# Designing a minibinder for the radical SAM domain of RlmN

A histidine sat on a helix of our target, among valine, alanine and leucine side chains and near a strand whose backbone was available for pairing. That target was the radical SAM core domain of the dual-specificity RNA methyltransferase RlmN from Nitratidesulfovibrio vulgaris.

Target sequence: GTLRITQCLSCQVGCAMGCTFCSTGTMGFERNMTMGEILGQVLVARAHLGDSRPDHPILRNLVFMGMGEPLLNLNEVMRSLRTLNDEFGLSFSPRRITVSTCGIEKGLRELGESGLAFLAVSLHAPNQEIRKRIMPKAAHWHLDDLITALESYPLKTRERVTFEYLLLGGVNDGIEHARELVRLVSRTKGKLNLIVYNPAEGDPYDAPTPERILAFEQYLWSKNITAIIRKSKGQD

Starting minibinder, 79 residues: MSDDDRPYRVLIQYTVDEDGEEVDKRLRRAFPDMPSLLAFIRRFRRRFRRHHDGPLDIFFSFKDGDRVMPLMVDNDDDD

Here is the predicted structure of the unmutated complex.
């Protein structure tokens, strides 16, 4: 059958957030990408895929989950989103684009009010202590304040914020952490994507055990939290 | 061929049942062009689904200059 493809977009060269579980975190921040560079990723991918038929697109979805924090390059990301949405641009409807952010206070409201994309939040931590440990720059905006902002985030009918939660063995994969996570997700009526950490040799964290993954998942299910589990690609 | 001659790369992660246990598997391939990579993906997905219902994650990439451009195949549509 026909393949449907999602492209992962970068918005910065280097990563300004320095999350401890990110394999590219040691590269540091070099610069923001321009709108031309962001959109160029899409155009180059379409060319390589032979995706020239707008009535039968192969490239269906775009996610800002590559390198960089979109809200730290908000101007260029927003310009890119407007062009992506425009029928005389690239004609990607907002539901086909996801902007993933660790939660930068300033840009979050503007993105939401634009209606130009869906929101994913790289949450990864069920409480502020763990947030400080694994996402120290993001933790400058306290987790409770982030969740409060998300409670009022502008959403279209049937749209929900997606929370990304990377299960790190022995760090955030306990039942107590699942309980904390349920409280946060329930406040926002969000969806939850669980990602199983897949470390390469020398990485600072371990994968959770299958037993802990199962227990975590079963607890979420018991609380009627919709959770989709995926395995991380790894650093290979 | 060298890695520079085959800049189109795929990683497939999937789960199969071996002797009553779920076993996670990874497969990596490299190709000289996108049509060859896509043909391989279509063939693998068709064969996998003939025998298995388990999770199947297909990631692929190509290079544009020094930049690696990552993509993924959306999950199977039953439609």
């Amino acid at each position: 059958g026909t393949l449907r493809i999602t492209q992962c977009l970068s918005c910065q060269v280097g990563c300004a957030m320095g999350c401890t579980f990110c394999s590219t975190g040691t590269m540091g921040f070099e610069r923001n990408m321009t709108m031309g560079e962001i959109l160029g990723q899409v155009l180059v991918a379409r060319a390589h895929l032979g995706d020239s038929r707008p009535d039968h697109p192969i490239l269906r979805n775009l996610v800002f989950m590559g390198m960089g924090e979109p809200l730290l390059n908000l101007n260029e990301v927003m310009r890119s989103l407007r062009t992506l949405n425009d029928e005389f641009g690239l004609s990607f409807s907002p539901r086909r684009i996801t902007v993933s952010t660790c939660g930068i206070e300033k840009g979050l409201r503007e993105l939401g009010e634009s209606g130009l994309a869906f929101l994913a939040v790289s949450l990864h931590a069920p409480n502020q202590e763990i947030r400080k440990r694994i996402m120290p720059k993001a933790a400058h905006w306290h987790l409770d304040d982030l969740i409060t902002a998300l409670e009022s985030y502008p959403l279209k009918t049937r749209e929900r914020v997606t929370f990304e939660y990377l299960l790190l063995g022995g760090v955030n994969d306990g039942i107590e952490h699942a309980r904390e996570l349920v409280r946060l997700v329930s406040r926002t009526k969000g969806k939850l994507n669980l990602i199983v950490y897949n470390p390469a040799e020398g990485d600072p964290y371990d994968a959770p055990t299958p037993e802990r993954i199962l227990a975590f998942e079963q607890y979420l299910w018991s609380k009627n939290i919709t959770a989709i589990i995926r395995k991380s690609k790894g650093q290979d | 061929m060298s890695d520079d001659d085959r800049p189109y790369r795929v990683l497939i992660q999937y789960t199969v049942d071996e002797d009553g246990e779920e076993v996670d598997k990874r497969l990596r391939r490299a190709f000289p062009d996108m049509p060859s990579l896509l043909a391989f993906i279509r063939r693998f997905r068709r064969r996998f689904r003939r025998h298995h219902d388990g999770p199947l994650d297909i990631f692929f990439s190509f290079k544009d200059g020094d930049r690696v451009m990552p993509l993924m195949v959306d999950n199977d549509d039953d439609d």

Every structure and outcome here was computed, and no affinity was measured.

Let's get our bearings. In the starting model, that histidine, target H48, met binder Y8, M34 and F62. The binder's fourth strand and the following loop ran alongside target R4 to C8, while its second strand reached target K231 and D236.

## 1. D to L at position 74

With D to L at position 74, the design was predicted to bind far more weakly than the start. This loop aspartate had paired its backbone with target R4, rested against R4 and I5, and hydrogen-bonded to T6 and N61. The leucine design could not be placed reliably, plausibly because a hydrocarbon side chain cannot make hydrogen bonds.

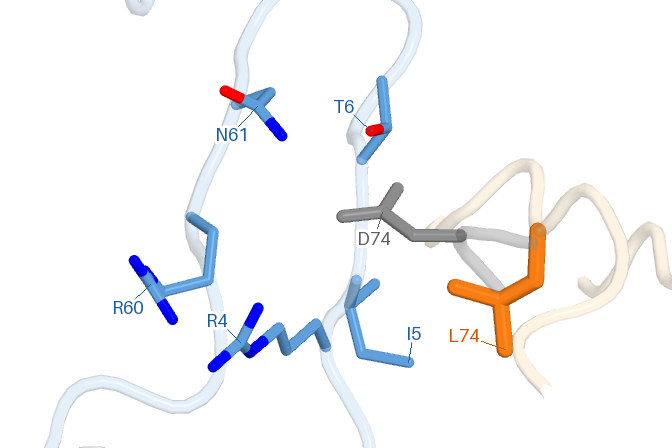
D to L at position 74, overlaid on the earlier pose, with the old side chain gray, the new one orange, and target R4, I5, T6, R60 and N61 blue. These views use one predicted model apiece and draw its polar contacts as dashes; the description keeps to bonds found in a majority of the models.

## 2. D to A at position 64

Changing D to A at position 64, on the third strand, was expected to enhance affinity. Aspartate had leaned on target V44, whereas alanine only grazed it, and binder L11 gained a contact with target K233. Removing a charge from beside a hydrophobic side chain may have lowered the cost of shedding water. This design became the running best.

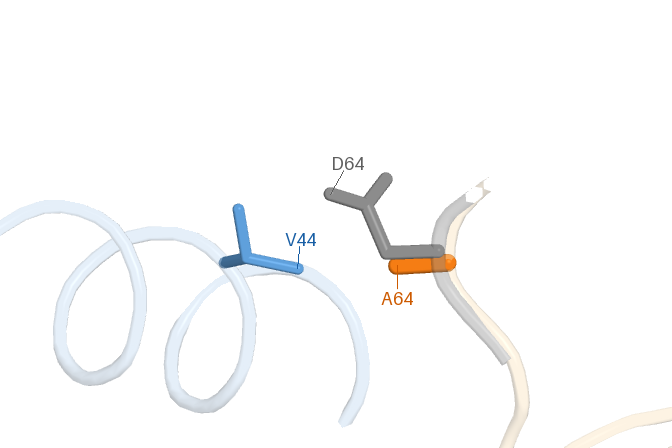
D to A at position 64, beside target V44.

## 3. D to Y at position 57

Much weaker binding was predicted for D to Y at position 57. This third-strand aspartate had formed a salt bridge with target R230, and with tyrosine the model found no convincing arrangement. The lost charge or the added bulk could have been responsible.

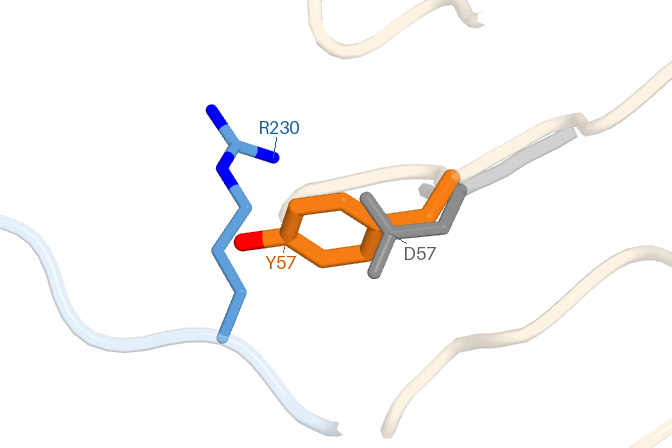
D to Y at position 57, overlaid on the earlier pose near target R230.

## 4. F to L at position 62

The mutation F to L at position 62 was expected to reduce affinity sharply. From the third strand, phenylalanine had spanned target V44, A45 and H48, but leucine reached only H48. Being hydrophobic was apparently not enough: this stretch of helix seemed to need the broad face of the ring.

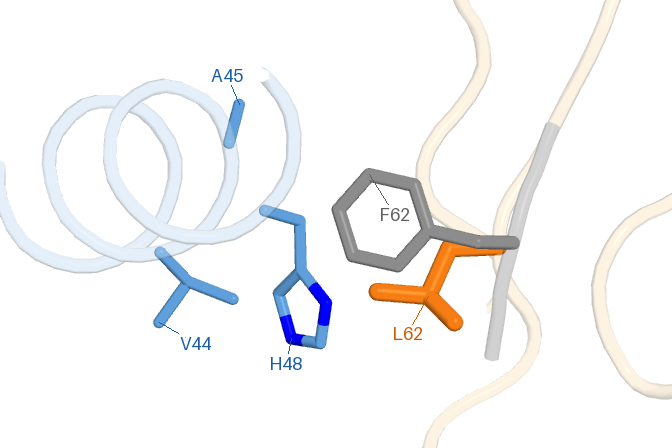
F to L at position 62, with target V44, A45 and H48.

## 5. R to K at position 42

Predicted affinity hardly moved with R to K at position 42, in the first helix. Both side chains lay against target L3, probably because each offers a run of methylene groups beneath its charged tip. The running best kept arginine.

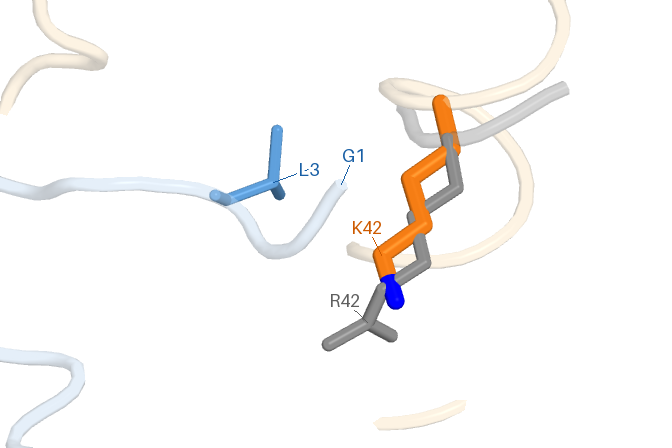
R to K at position 42, with target G1 and L3.

## 6. M to E at position 72

The design carrying M to E at position 72 was predicted to bind far more weakly. Methionine, on the fourth strand, had nestled against target T6 and shared a backbone hydrogen bond with it. Trading that nonpolar side chain for a charge may have unsettled the strand in this particular design, but there was no trustworthy pose to check.

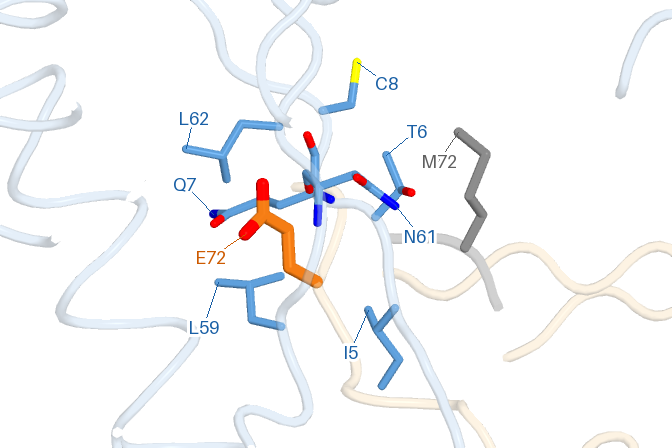
M to E at position 72, overlaid on the earlier pose among target residues including I5, T6, Q7 and C8.

## 7. D to Y at position 78

A large reduction in affinity was expected from D to Y at position 78, in the binder's acidic tail. Aspartate had only brushed target R4 and R96, yet the tyrosine design could not be positioned with confidence. Such faint contacts did not explain the result, although attraction between the tail and those arginines may have mattered.

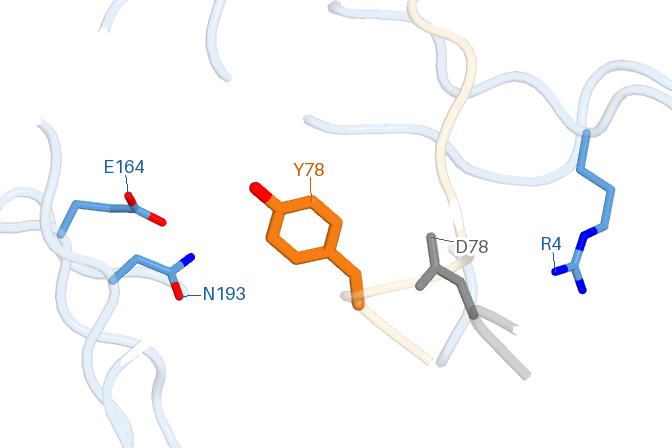
D to Y at position 78, overlaid on the earlier pose with target R4, E164 and N193.

## 8. P to N at position 70

After P to N at position 70, the binder was predicted to bind more tightly. Asparagine preserved the backbone hydrogen bond to target C8 while giving up proline's packing against it, so the contacts offered no clear reason. Proline often fits poorly in a strand, and replacing it perhaps let the fourth strand settle. The new running best carried both A64 and N70.

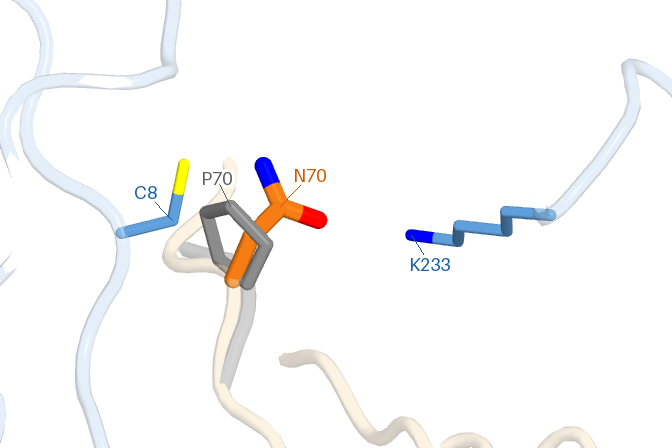
P to N at position 70, with target C8 and K233.

## 9. D to L at position 74

On this new background, D to L at position 74 was again expected to reduce affinity greatly. Aspartate had still been hydrogen-bonding to target T6 and N61, and leucine again left the complex without a dependable pose. The repeat supported the inference that this polar network anchored the end of the strand.

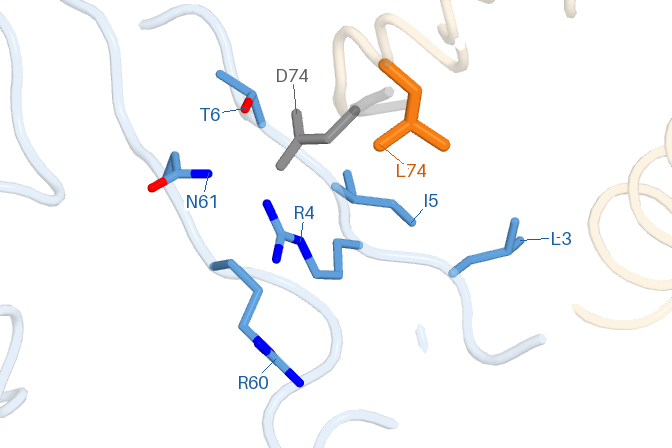
D to L at position 74, overlaid on the earlier pose with target L3, R4, I5, T6, R60 and N61.

## 10. M to E at position 72

This time, M to E at position 72 left predicted affinity about the same. Glutamate kept the backbone bond to target T6 and exchanged packing there for a salt bridge with target R230, while binder F62 lost touch with target A45.

Notice that only position 70 separated this design from design 6. Asparagine there may have let the strand accommodate a glutamate that it could not with proline. Methionine stayed in the running best.

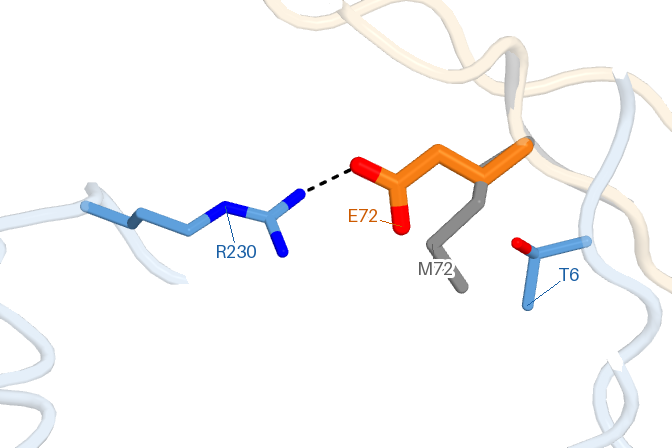
M to E at position 72, with target T6 and R230.

## 11. L to Y at position 71

Mutating L to Y at position 71 gave a design predicted to bind much more weakly. Like leucine, this fourth-strand tyrosine touched target I5 and Q7, but it also reached A45, which binder F62 no longer contacted. The larger ring may have crowded F62. Gains elsewhere, including a salt bridge from binder R28 to target D236, did not compensate.

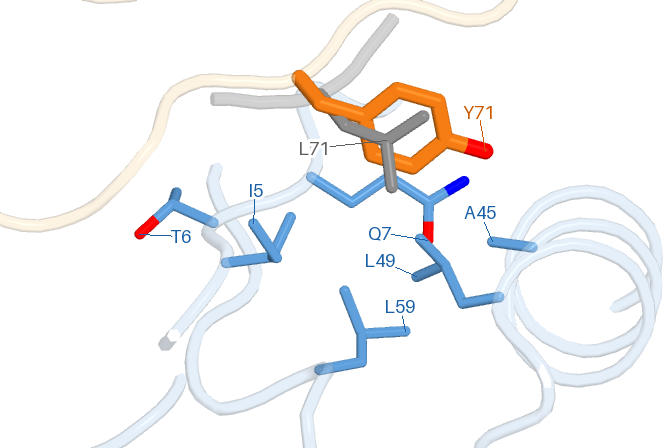
L to Y at position 71, among target I5, T6, Q7, A45, L49 and L59.

## 12. M to Y at position 69

With M to Y at position 69, the design was expected to bind about as tightly as the running best. Tyrosine retained methionine's contact with target Q41 and added V44. This part of the fourth strand seemed to have room for a ring without profiting from it, and the mutation was not kept.

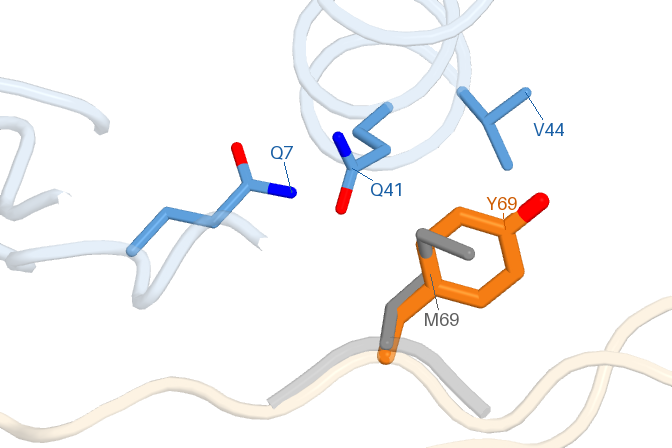
M to Y at position 69, with target Q7, Q41 and V44.

## 13. N to Q at position 75

No appreciable change in affinity was predicted for N to Q at position 75. The loop asparagine had just skimmed target R4, and glutamine made no lasting contact, so there was probably little to lose. Asparagine remained.

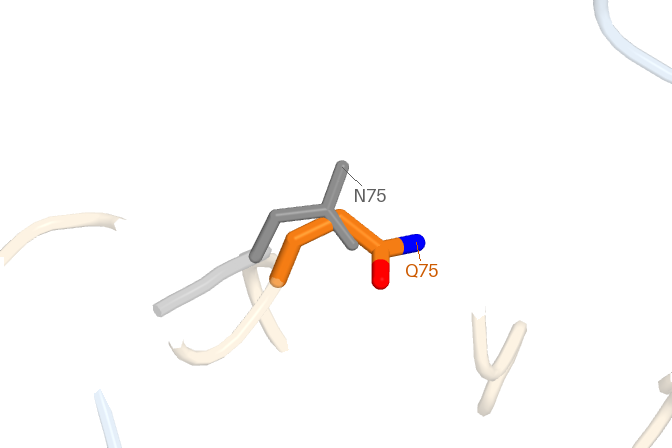
N to Q at position 75, with no target residue close enough to draw.

## 14. F to Y at position 62

Affinity was expected to fall steeply with F to Y at position 62. Tyrosine stayed against target H48 and hydrogen-bonded to the backbone of A45, but lost phenylalanine's packing with V44 and A45. Binder R67 and N70 gained contacts with target M33 and K233, respectively, to no avail. Recall that leucine lost the same packing, which suggested that nonpolar coverage of this patch was what counted.

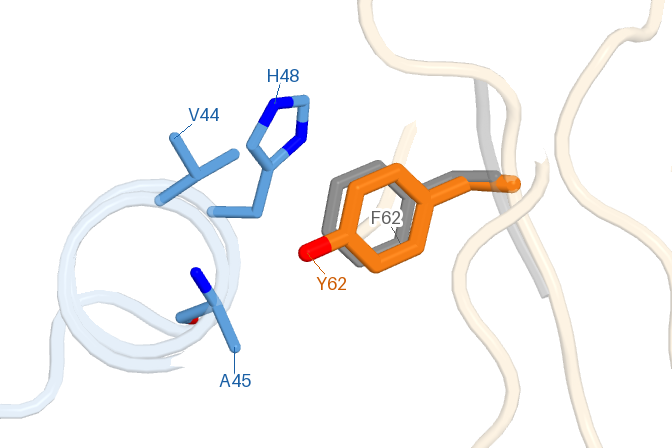
F to Y at position 62, with target V44, A45 and H48.

## 15. S to T at position 61

The mutation S to T at position 61, on the third strand, was predicted to be roughly neutral for binding. Serine had no persistent target partner, and threonine lightly touched target K233. Binder R28 gained a salt bridge to target D236, and binder N70 a hydrogen bond to K233, but these apparently added little. Serine was retained.

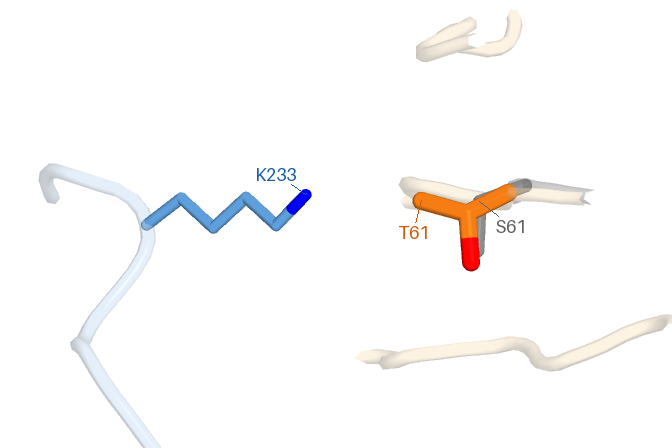
S to T at position 61, near target K233.

## 16. Q to L at position 13

Changing Q to L at position 13, on the first strand, left expected affinity essentially level. Glutamine's hydrogen bond to the backbone of target S232 gave way to glancing contacts with K231 and S232. Binder R26 and D74 lost bonds to the target backbone, while binder L11 and R28 gained interactions with target D236. These shifts may have cancelled out, and the running best stood.

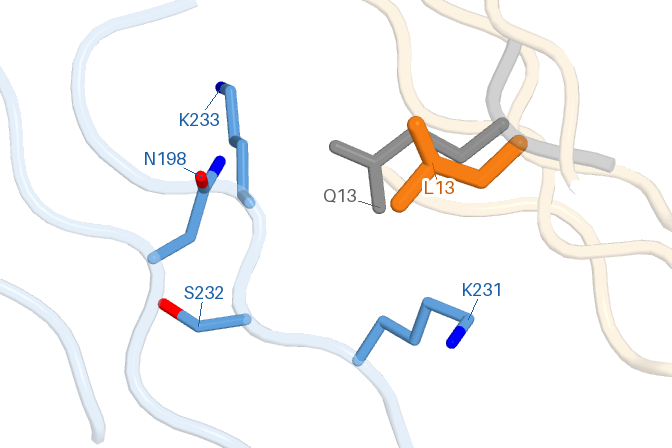
Q to L at position 13, with target N198, K231, S232 and K233.

## 17. R to Q at position 26

The design with R to Q at position 26 was predicted to bind much as before. Arginine, on the second strand, had hydrogen-bonded to the backbone of target K233, whereas glutamine found no stable partner. A salt bridge appeared between binder R67 and target E37, but the mutation was not carried forward.

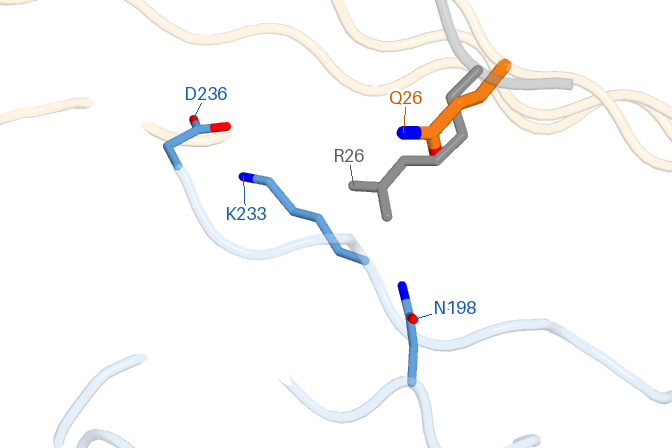
R to Q at position 26, with target N198, K233 and D236.

## 18. R to N at position 26

For R to N at position 26, expected affinity was likewise about unchanged. Asparagine also lost the bond to target K233, this time with nothing gained elsewhere, which suggested that the bond was dispensable. The running best kept arginine.

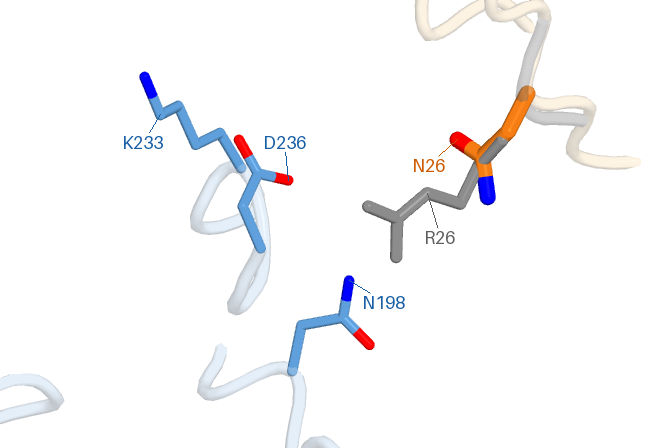
R to N at position 26, with target N198, K233 and D236.

## What this target wanted from a binder

The best overall was design 8, which combined D to A at position 64 with P to N at position 70 and was predicted to bind far more tightly than the start.

Final sequence: MSDDDRPYRVLIQYTVDEDGEEVDKRLRRAFPDMPSLLAFIRRFRRRFRRHHDGPLDIFFSFKAGDRVMNLMVDNDDDD

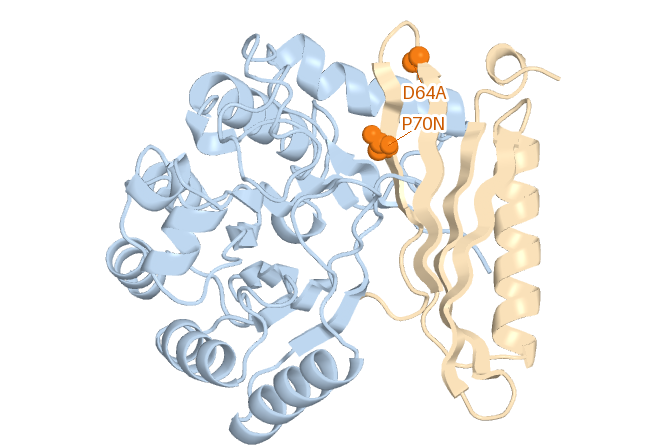
The whole final complex, with the target pale blue, the binder pale orange, and the changed side chains, A64 and N70, as orange spheres.

So what should we take away? The predictions favored backbone pairing from binder positions 70, 72 and 74 to target C8, T6 and R4. They preferred asparagine to proline at 70, and aspartate to leucine at 74, where hydrogen bonds reached target T6 and N61. Position 72 accepted methionine, or glutamate once asparagine occupied 70.

Against the target helix, they favored phenylalanine at binder position 62, covering target V44, A45 and H48, with leucine nearby at 71 and a small, uncharged alanine at 64. They also favored keeping binder D57 and D78, both near target arginines. Binder positions 13, 26, 42, 61, 69 and 75 tolerated the mutations tried without improving.

The things to avoid, by these predictions, were replacing the aspartates at binder positions 57, 74 and 78 with bulky neutral residues, shrinking or hydroxylating the side chain at 62, and crowding it from 71, even when new contacts appeared in return.